# A nanobody against a helix-turn-helix protein

The target was a helix-turn-helix domain-containing protein from Actinomycetes.

Target sequence: MSSTQGDPGRRFLTLPDVAEILATSVAQVRALVQAGELRYIQIGGRQQYRIEAVELEKYIARMYAEADAKSGSRSSPADGAR

Starting nanobody, numbered sequentially along the chain: QVQLVETGGGLVQAGGSLRLSCVASGGTFRIIAMGWFRQAPGKERDFVAGIPWNGDITYYQDSVKGRFTISRDNAKNTVYLQMNSLKPEDTAVYYCKARLRSSSGTFTIEEVWGRGTLVTVSS

This is the structural model for those sequences.
């Protein structure tokens, strides 16, 4: 019942972990990291990116707020009247 | 059941100010993002402002930038809309919207709307 509470690996995520959570490709997650959309750290001087779980949560919240902003601009899609 | 309750609407003269509040309550939930929409008579509901529940980036419709400010108080599950320099075209019913998780054992994000508060700006 509390397995997620006892799993310290959930604090830091690999790019494949994030890709699975977001239902997207690792390449897309790497692009987000490189664009500065997801804050990350590097481990050991190689390109072994780690994303703190709280930073993924911030990204998700930001994307929902952005989606709401974009949906408010869709009043007449077919006619190009805008 | 999670409910959103807006307060702060009313009648105000052009150039005036109002502050809207929206409180989320009822049951167990975790807010992801909140925002304000408005609907003038005979018009579609339109986005006004949005804020993620963590992080710093806020979103505004172009027509309200510089006049309206969205903010949050996480401890009170409350989002605010400070509306300054009001114009008659700001007259509308203002609706609060939340994206939240309210189901234990699932991670579905729900969309919840308030009932709205009327803002009337007279010349």

All structures and effects on binding here were computed, not measured, and rest on how a structure predictor rated each interface.

## Along the target helix

The first mutant, Ile51→Tyr/Tyr59→Phe/Lys97→Arg, was far inferior to the starting design by the score. Originally, CDR2's Tyr59 lay against target Ala65, Glu66 and Ala69, Ile51 grazed target Ala65, and CDR3's Lys97 formed a salt bridge with target Asp68. Two swaps were conservative, yet the mutant could not be placed reliably, leaving the cause unresolved.

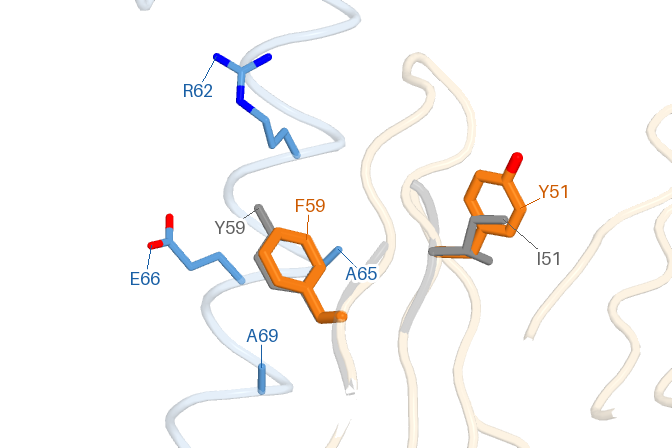
Tyr59→Phe and Ile51→Tyr overlaid on the earlier pose near target Arg62, Ala65, Glu66 and Ala69, with old side chains gray, new ones orange and target residues blue. The close-ups each come from a single predicted structure, whose polar contacts are dashed; some don't hold up in repeat predictions, and the text doesn't count them.

The calculation also strongly disfavored Arg30→Leu/Ala33→Tyr/Tyr59→Asp, which had no dependable pose. In CDR1, Arg30 had made no lasting contact, while Ala33 touched target Ala65. Tyrosine may have crowded that spot, and aspartate at 59 may have repelled target Glu66.

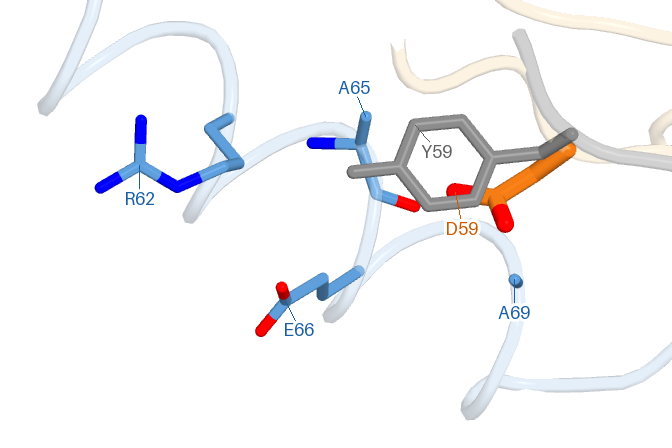
Tyr59→Asp beside target Arg62, Ala65, Glu66 and Ala69.

Arg30→Asp/Ile32→Lys/Ile57→Trp/Arg99→Gly was likewise far inferior by the score, with no settled placement. CDR1's Ile32 had met target Ala61, and CDR2's Ile57 target Arg62. CDR3's Arg99 had rested on target Tyr64 and paired with target Asp68, roles that glycine, lacking a side chain, could hardly fill.

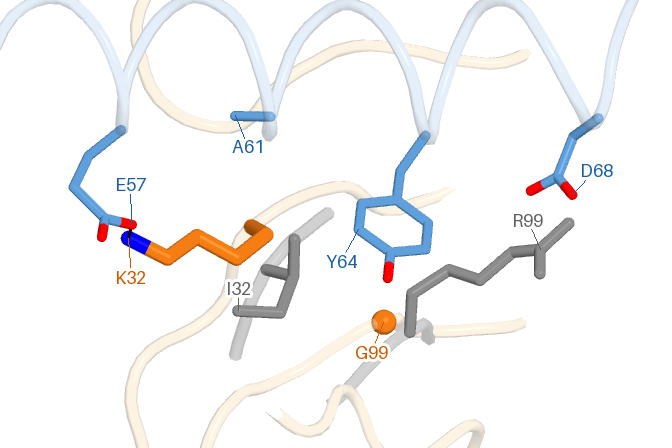
Ile32→Lys and Arg99→Gly with target Glu57, Ala61, Tyr64 and Asp68.

Ile32→Arg/Ile51→Val/Asn54→Arg was heavily disfavored by the calculation and docked uncertainly. CDR2's Asn54 had brushed target Glu57, Lys58 and Ala61. The new arginines may have been ill suited to a nonpolar alanine and a positive lysine.

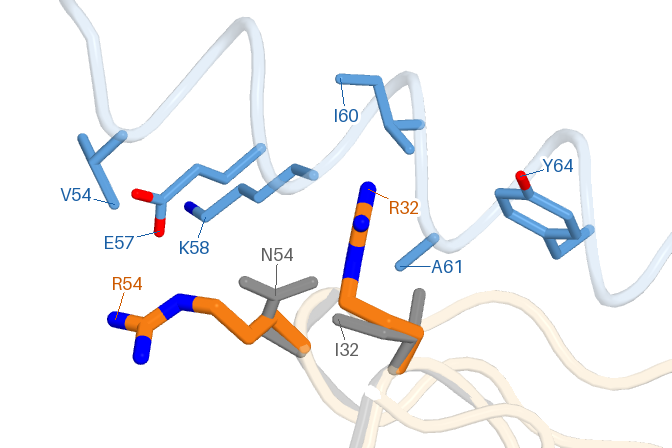
Ile32→Arg and Asn54→Arg overlaid on the earlier pose near target Glu57, Lys58 and Ala61.

By the score, Ile32→Thr/Ile51→Met/Asn54→Ser/Arg99→Leu was far inferior too. No trustworthy pose emerged, but threonine offered target Ala61 less nonpolar surface, and leucine could neither hydrogen-bond nor pair charges with target Asp68.

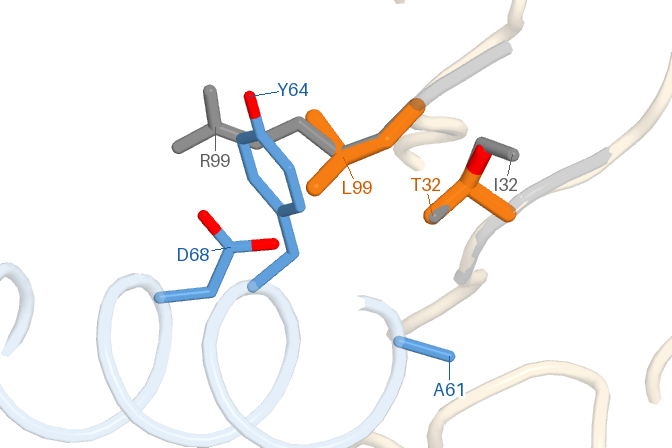
Ile32→Thr and Arg99→Leu overlaid on the earlier pose near target Ala61, Tyr64 and Asp68.

## Around target Arg62 and Tyr64

Arg30→Leu/Ile57→Phe/Ile109→Thr was about level with the start by the score. Phe57 leaned on target Arg62 as isoleucine had, and position 30 stayed out of contact. In a shifted pose, CDR3's smaller Thr109 only skimmed target Tyr64, and Arg99 lost its salt bridge to target Asp68. The contacts did not explain why these losses cost so little, and the start remained the current lead.

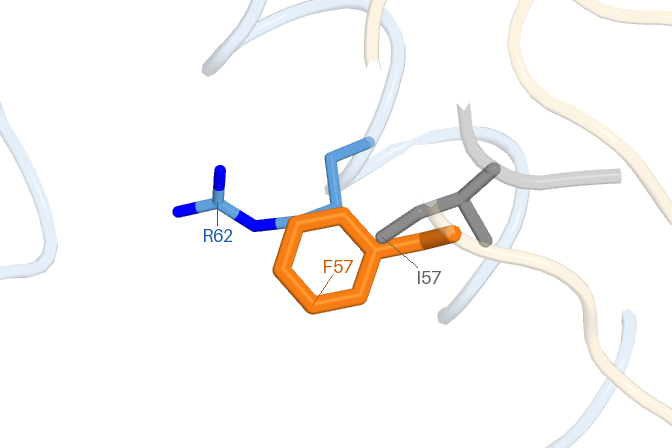
Ile57→Phe beside target Arg62.

The calculation strongly disfavored Ile32→Leu/Ala33→Gly/Ile51→Leu/Tyr59→Arg, for which no convincing pose appeared. Glycine removed the methyl group that had met target Ala65, and flexible arginine may have substituted poorly for a ring lying across target Ala65 and Ala69.

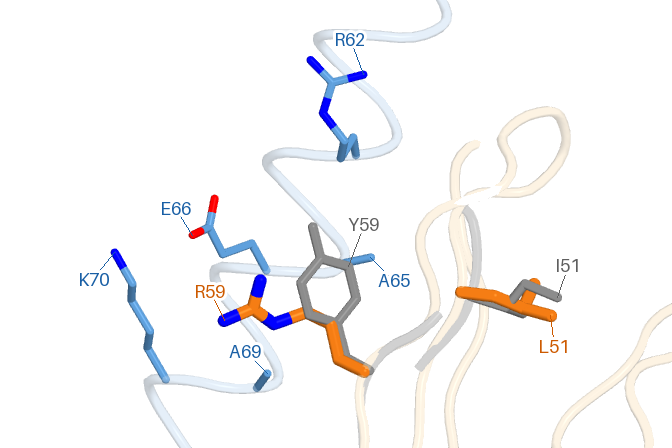
Tyr59→Arg and Ile51→Leu overlaid on the earlier pose near target Ala65, Glu66 and Ala69.

Ile32→Leu/Gly55→Asp/Arg99→Tyr/Gly105→Val was superior by the score and became the current lead, all four swaps carrying forward. Leu32 reached target Glu57 as well as Ala61, and CDR2's Asp55, where glycine had made no steady contact, formed a salt bridge with target Arg62. Tyr99 packed against target Tyr64 and Asp68, replacing arginine's salt bridge with a hydrogen bond. CDR3's Val105, like the glycine before it, stayed clear.

The pose also moved. The binder's Arg30 paired with target Glu57 and its Phe107 met target Leu56 and Glu57, although Lys97 stopped packing against target Asp68. This wider footprint may explain the gain, which could not be credited to any single swap.

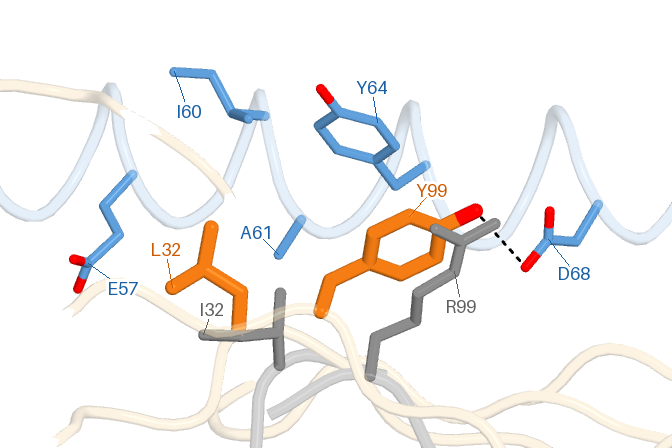
Arg99→Tyr and Ile32→Leu with target Glu57, Ala61, Tyr64 and Asp68.

## Around target Glu57 and Lys58

Leu32→Ile/Pro52→Tyr/Val105→Gly was far inferior to the current lead by the score and lacked a credible pose. Two swaps restored starting residues, including at the contact with target Glu57 and Ala61. The other put a large ring where CDR2's compact Pro52 had met target Ala65, perhaps crowding the helix.

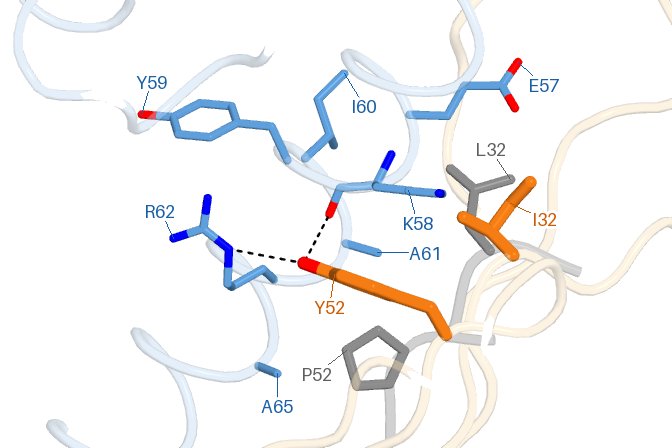
Pro52→Tyr and Leu32→Ile with target Glu57, Ala61, Arg62 and Ala65.

The calculation favored Pro52→Glu/Asn54→Leu/Thr106→Gly, which became the current lead with all three swaps retained. Glu52 lay against target Arg62, whereas proline had met Ala65; the charges were complementary, though no salt bridge was seen. Asn54 had only grazed target Lys58, but Leu54 packed on both it and Glu57, plausibly using their hydrocarbon stems. CDR3 position 106 stayed out of contact, while Arg30 added packing against target Glu57.

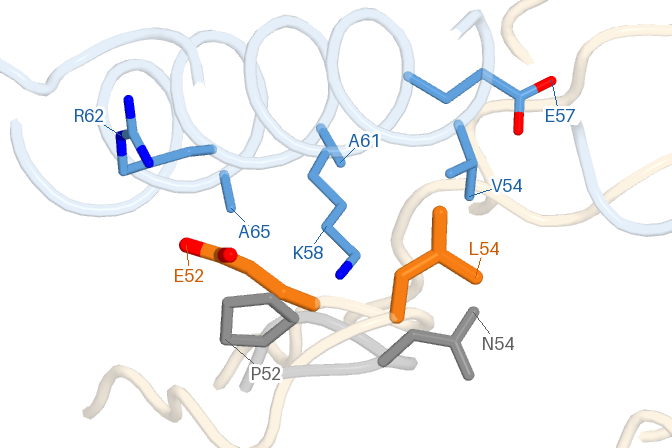
Pro52→Glu and Asn54→Leu with target Glu57, Lys58, Arg62 and Ala65.

Arg30→Tyr/Leu32→Phe/Leu54→Asp/Val105→Trp was inferior by the score. Tyr30 touched target Val54, giving up arginine's salt bridge to target Glu57. Asp54 also left that glutamate but paired with target Lys58, which Phe32 now reached. Trp105 lacked the backbone hydrogen bond to target Arg11 that Val105 made in the current lead. As the pose shifted, Tyr59 left target Ala65 and the binder's Glu111 approached the like-charged target Asp68. New packing by Tyr99 and Ile109 apparently did not compensate.

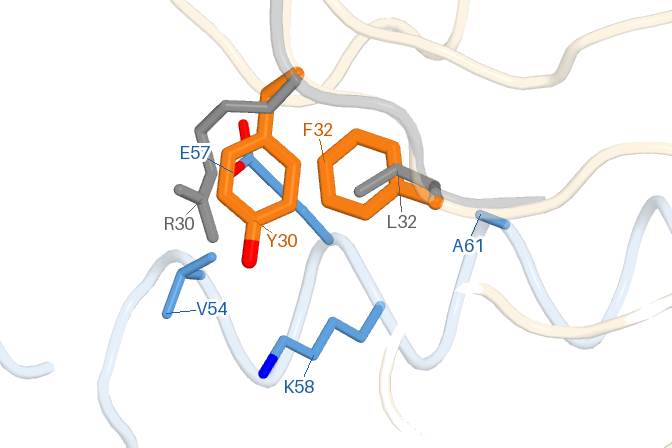
Leu32→Phe and Arg30→Tyr with target Val54, Glu57, Lys58 and Ala61, the old binder overlaid on the new pose.

Glu52→Val/Ser104→Thr/Val105→Thr was disfavored by the calculation. Val52 kept contact with target Arg62 and added Ala61, but offered no complementary charge. CDR3 position 104 stayed clear, and Thr105 lacked the bond to target Arg11. The shifted binder brought Ile57 onto target Arg62, while Arg30 and Arg101 lost packing on target Glu57 and Phe107 left target Leu13, losses that may account for the decline.

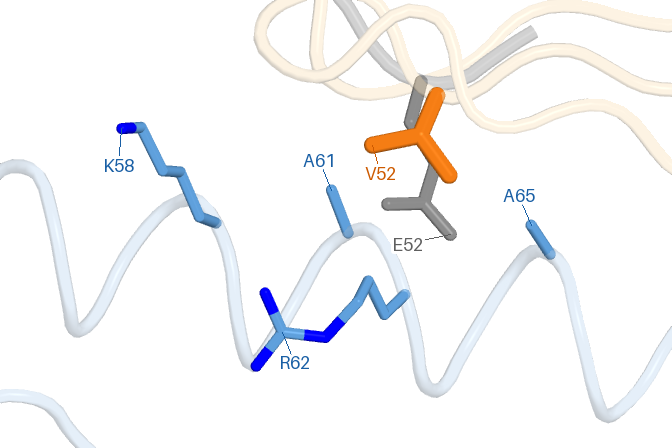
Glu52→Val with target Lys58, Ala61, Arg62 and Ala65.

The score also marked Leu32→Phe/Leu54→Tyr/Ser104→Tyr as inferior. Phe32 spread onto target Val54 and Lys58, Tyr54 kept target Lys58 but lost Glu57, and Tyr104 found no partner. In the altered pose Ile109 reached target Glu57, but Arg30 lost both its packing and its salt bridge there. Both Phe32 mutants thus lacked that pairing, suggesting that broader ring contact could not replace it.

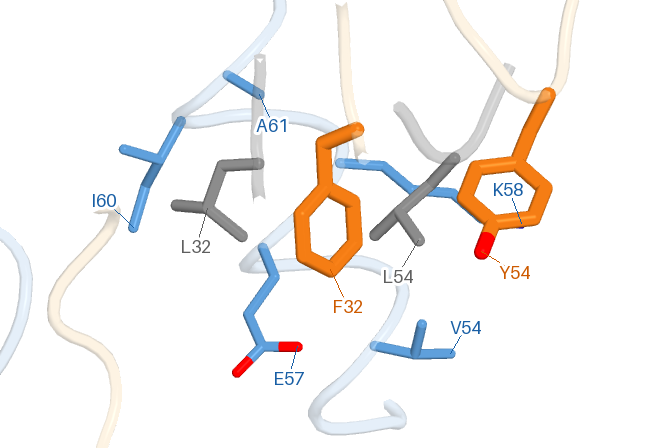
Leu32→Phe and Leu54→Tyr with target Val54, Glu57, Lys58 and Ala61.

## CDR3 and its neighbors

Ala33→Leu/Glu52→Met/Lys97→Arg/Tyr99→Ser was strongly disfavored by the calculation. Leu33 met target Tyr64 and Ala65, where alanine had only brushed Ala61, and Met52 added target Lys58 and Ala61 to the Arg62 contact. Arg97 preserved the salt bridge to target Asp68 but neared the positive target Arg74. The pose shifted, and Leu32 left target Ala61. Ser99 lost tyrosine's hold on target Tyr64 and Asp68, probably a substantial part of the cost.

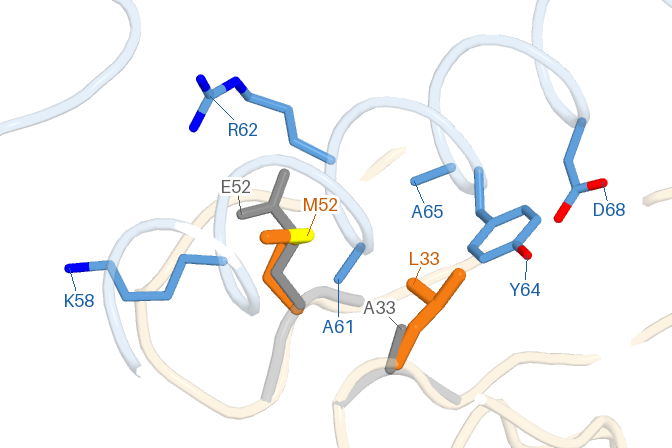
Glu52→Met and Ala33→Leu with target Lys58, Ala61, Arg62, Tyr64 and Ala65, the old binder overlaid on the new pose.

Tyr59→Met/Tyr99→Phe/Ser104→Asp was far inferior by the score and had no reliable placement. Phenylalanine lacked the hydroxyl for hydrogen bonding to target Asp68, and methionine removed the ring covering target Ala65, Glu66 and Ala69. Either could have mattered, whereas Ser104 had held no steady contact.

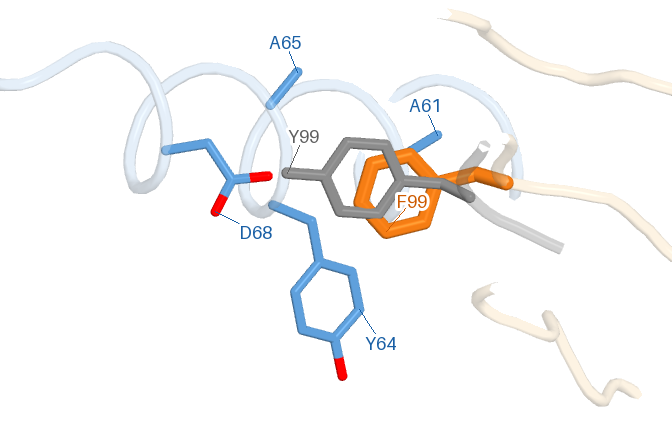
Tyr99→Phe with target Ala61, Tyr64, Ala65 and Asp68.

The calculation heavily disfavored Arg30→Val/Arg101→Lys/Val105→Glu/Ile109→Glu, whose pose was uncertain. Both arginines had formed salt bridges with target Glu57, though Arg101 also sat near the like-charged target Arg11, to which Val105's backbone bonded. Valine at 30 could not pair with glutamate, and Glu109 presumably suited target Ile60 and Tyr64 poorly compared with nonpolar isoleucine.

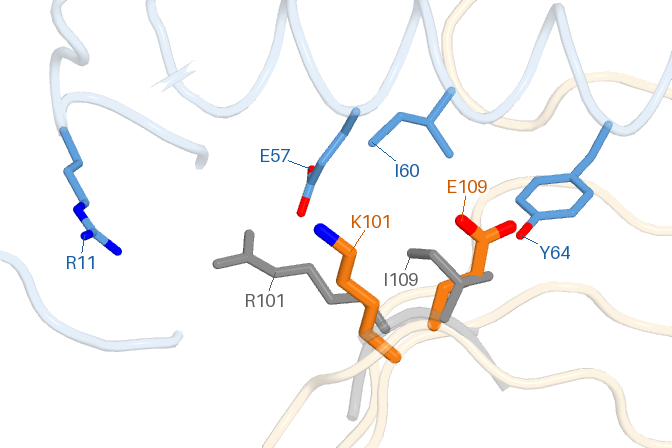
Ile109→Glu and Arg101→Lys overlaid on the earlier pose near target Arg11, Glu57, Ile60 and Tyr64.

## What the target wants

The best design carried Ile32→Leu/Pro52→Glu/Asn54→Leu/Gly55→Asp/Arg99→Tyr/Gly105→Val/Thr106→Gly. It was far superior to the start by the score, with a moderately confident predicted interface, although Asp55's earlier salt bridge was no longer among its contacts.

Final sequence: QVQLVETGGGLVQAGGSLRLSCVASGGTFRILAMGWFRQAPGKERDFVAGIEWLDDITYYQDSVKGRFTISRDNAKNTVYLQMNSLKPEDTAVYYCKAYLRSSSVGFTIEEVWGRGTLVTVSS

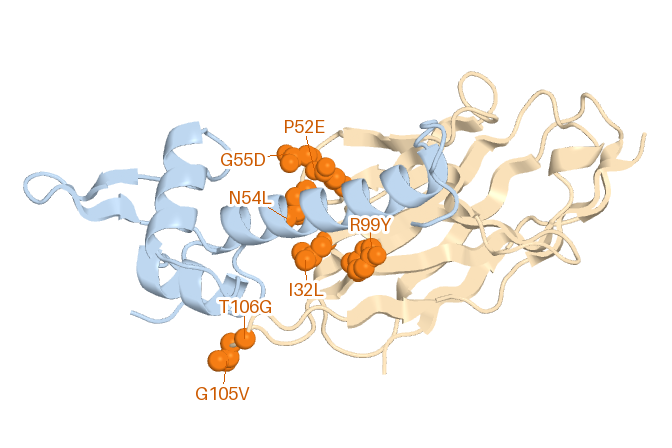
The whole final complex, with the target pale blue, the binder pale orange and side chains differing from the start as orange spheres.

The predictions favored a binder that covered the target helix with nonpolar side chains and answered its acidic residues with polar partners. Target Glu57 was paired with the binder's Arg30 and Arg101 and flanked by Leu32 and Leu54. Target Asp68 took a salt bridge from Lys97 and a hydrogen bond from Tyr99, which also packed on target Tyr64. Glu52 complemented target Arg62.

Aromatic and aliphatic residues supplied the rest. Tyr59 covered target Ala65, Glu66 and Ala69, while framework Phe37 and Phe47 met the region around target Asp68. Ile109 rested on target Ile60 and Tyr64, and Phe107 on a largely hydrophobic patch including target Leu13, Ile21, Leu56 and Ile60.

Because swaps always came in groups, the cautions are inferences. The predictions disfavored mutants that replaced Tyr59 or Ile51, put charged or aromatic residues at 32, enlarged Ala33, left position 99 without a polar group able to reach target Asp68, or broke an established pairing between Arg30 and target Glu57.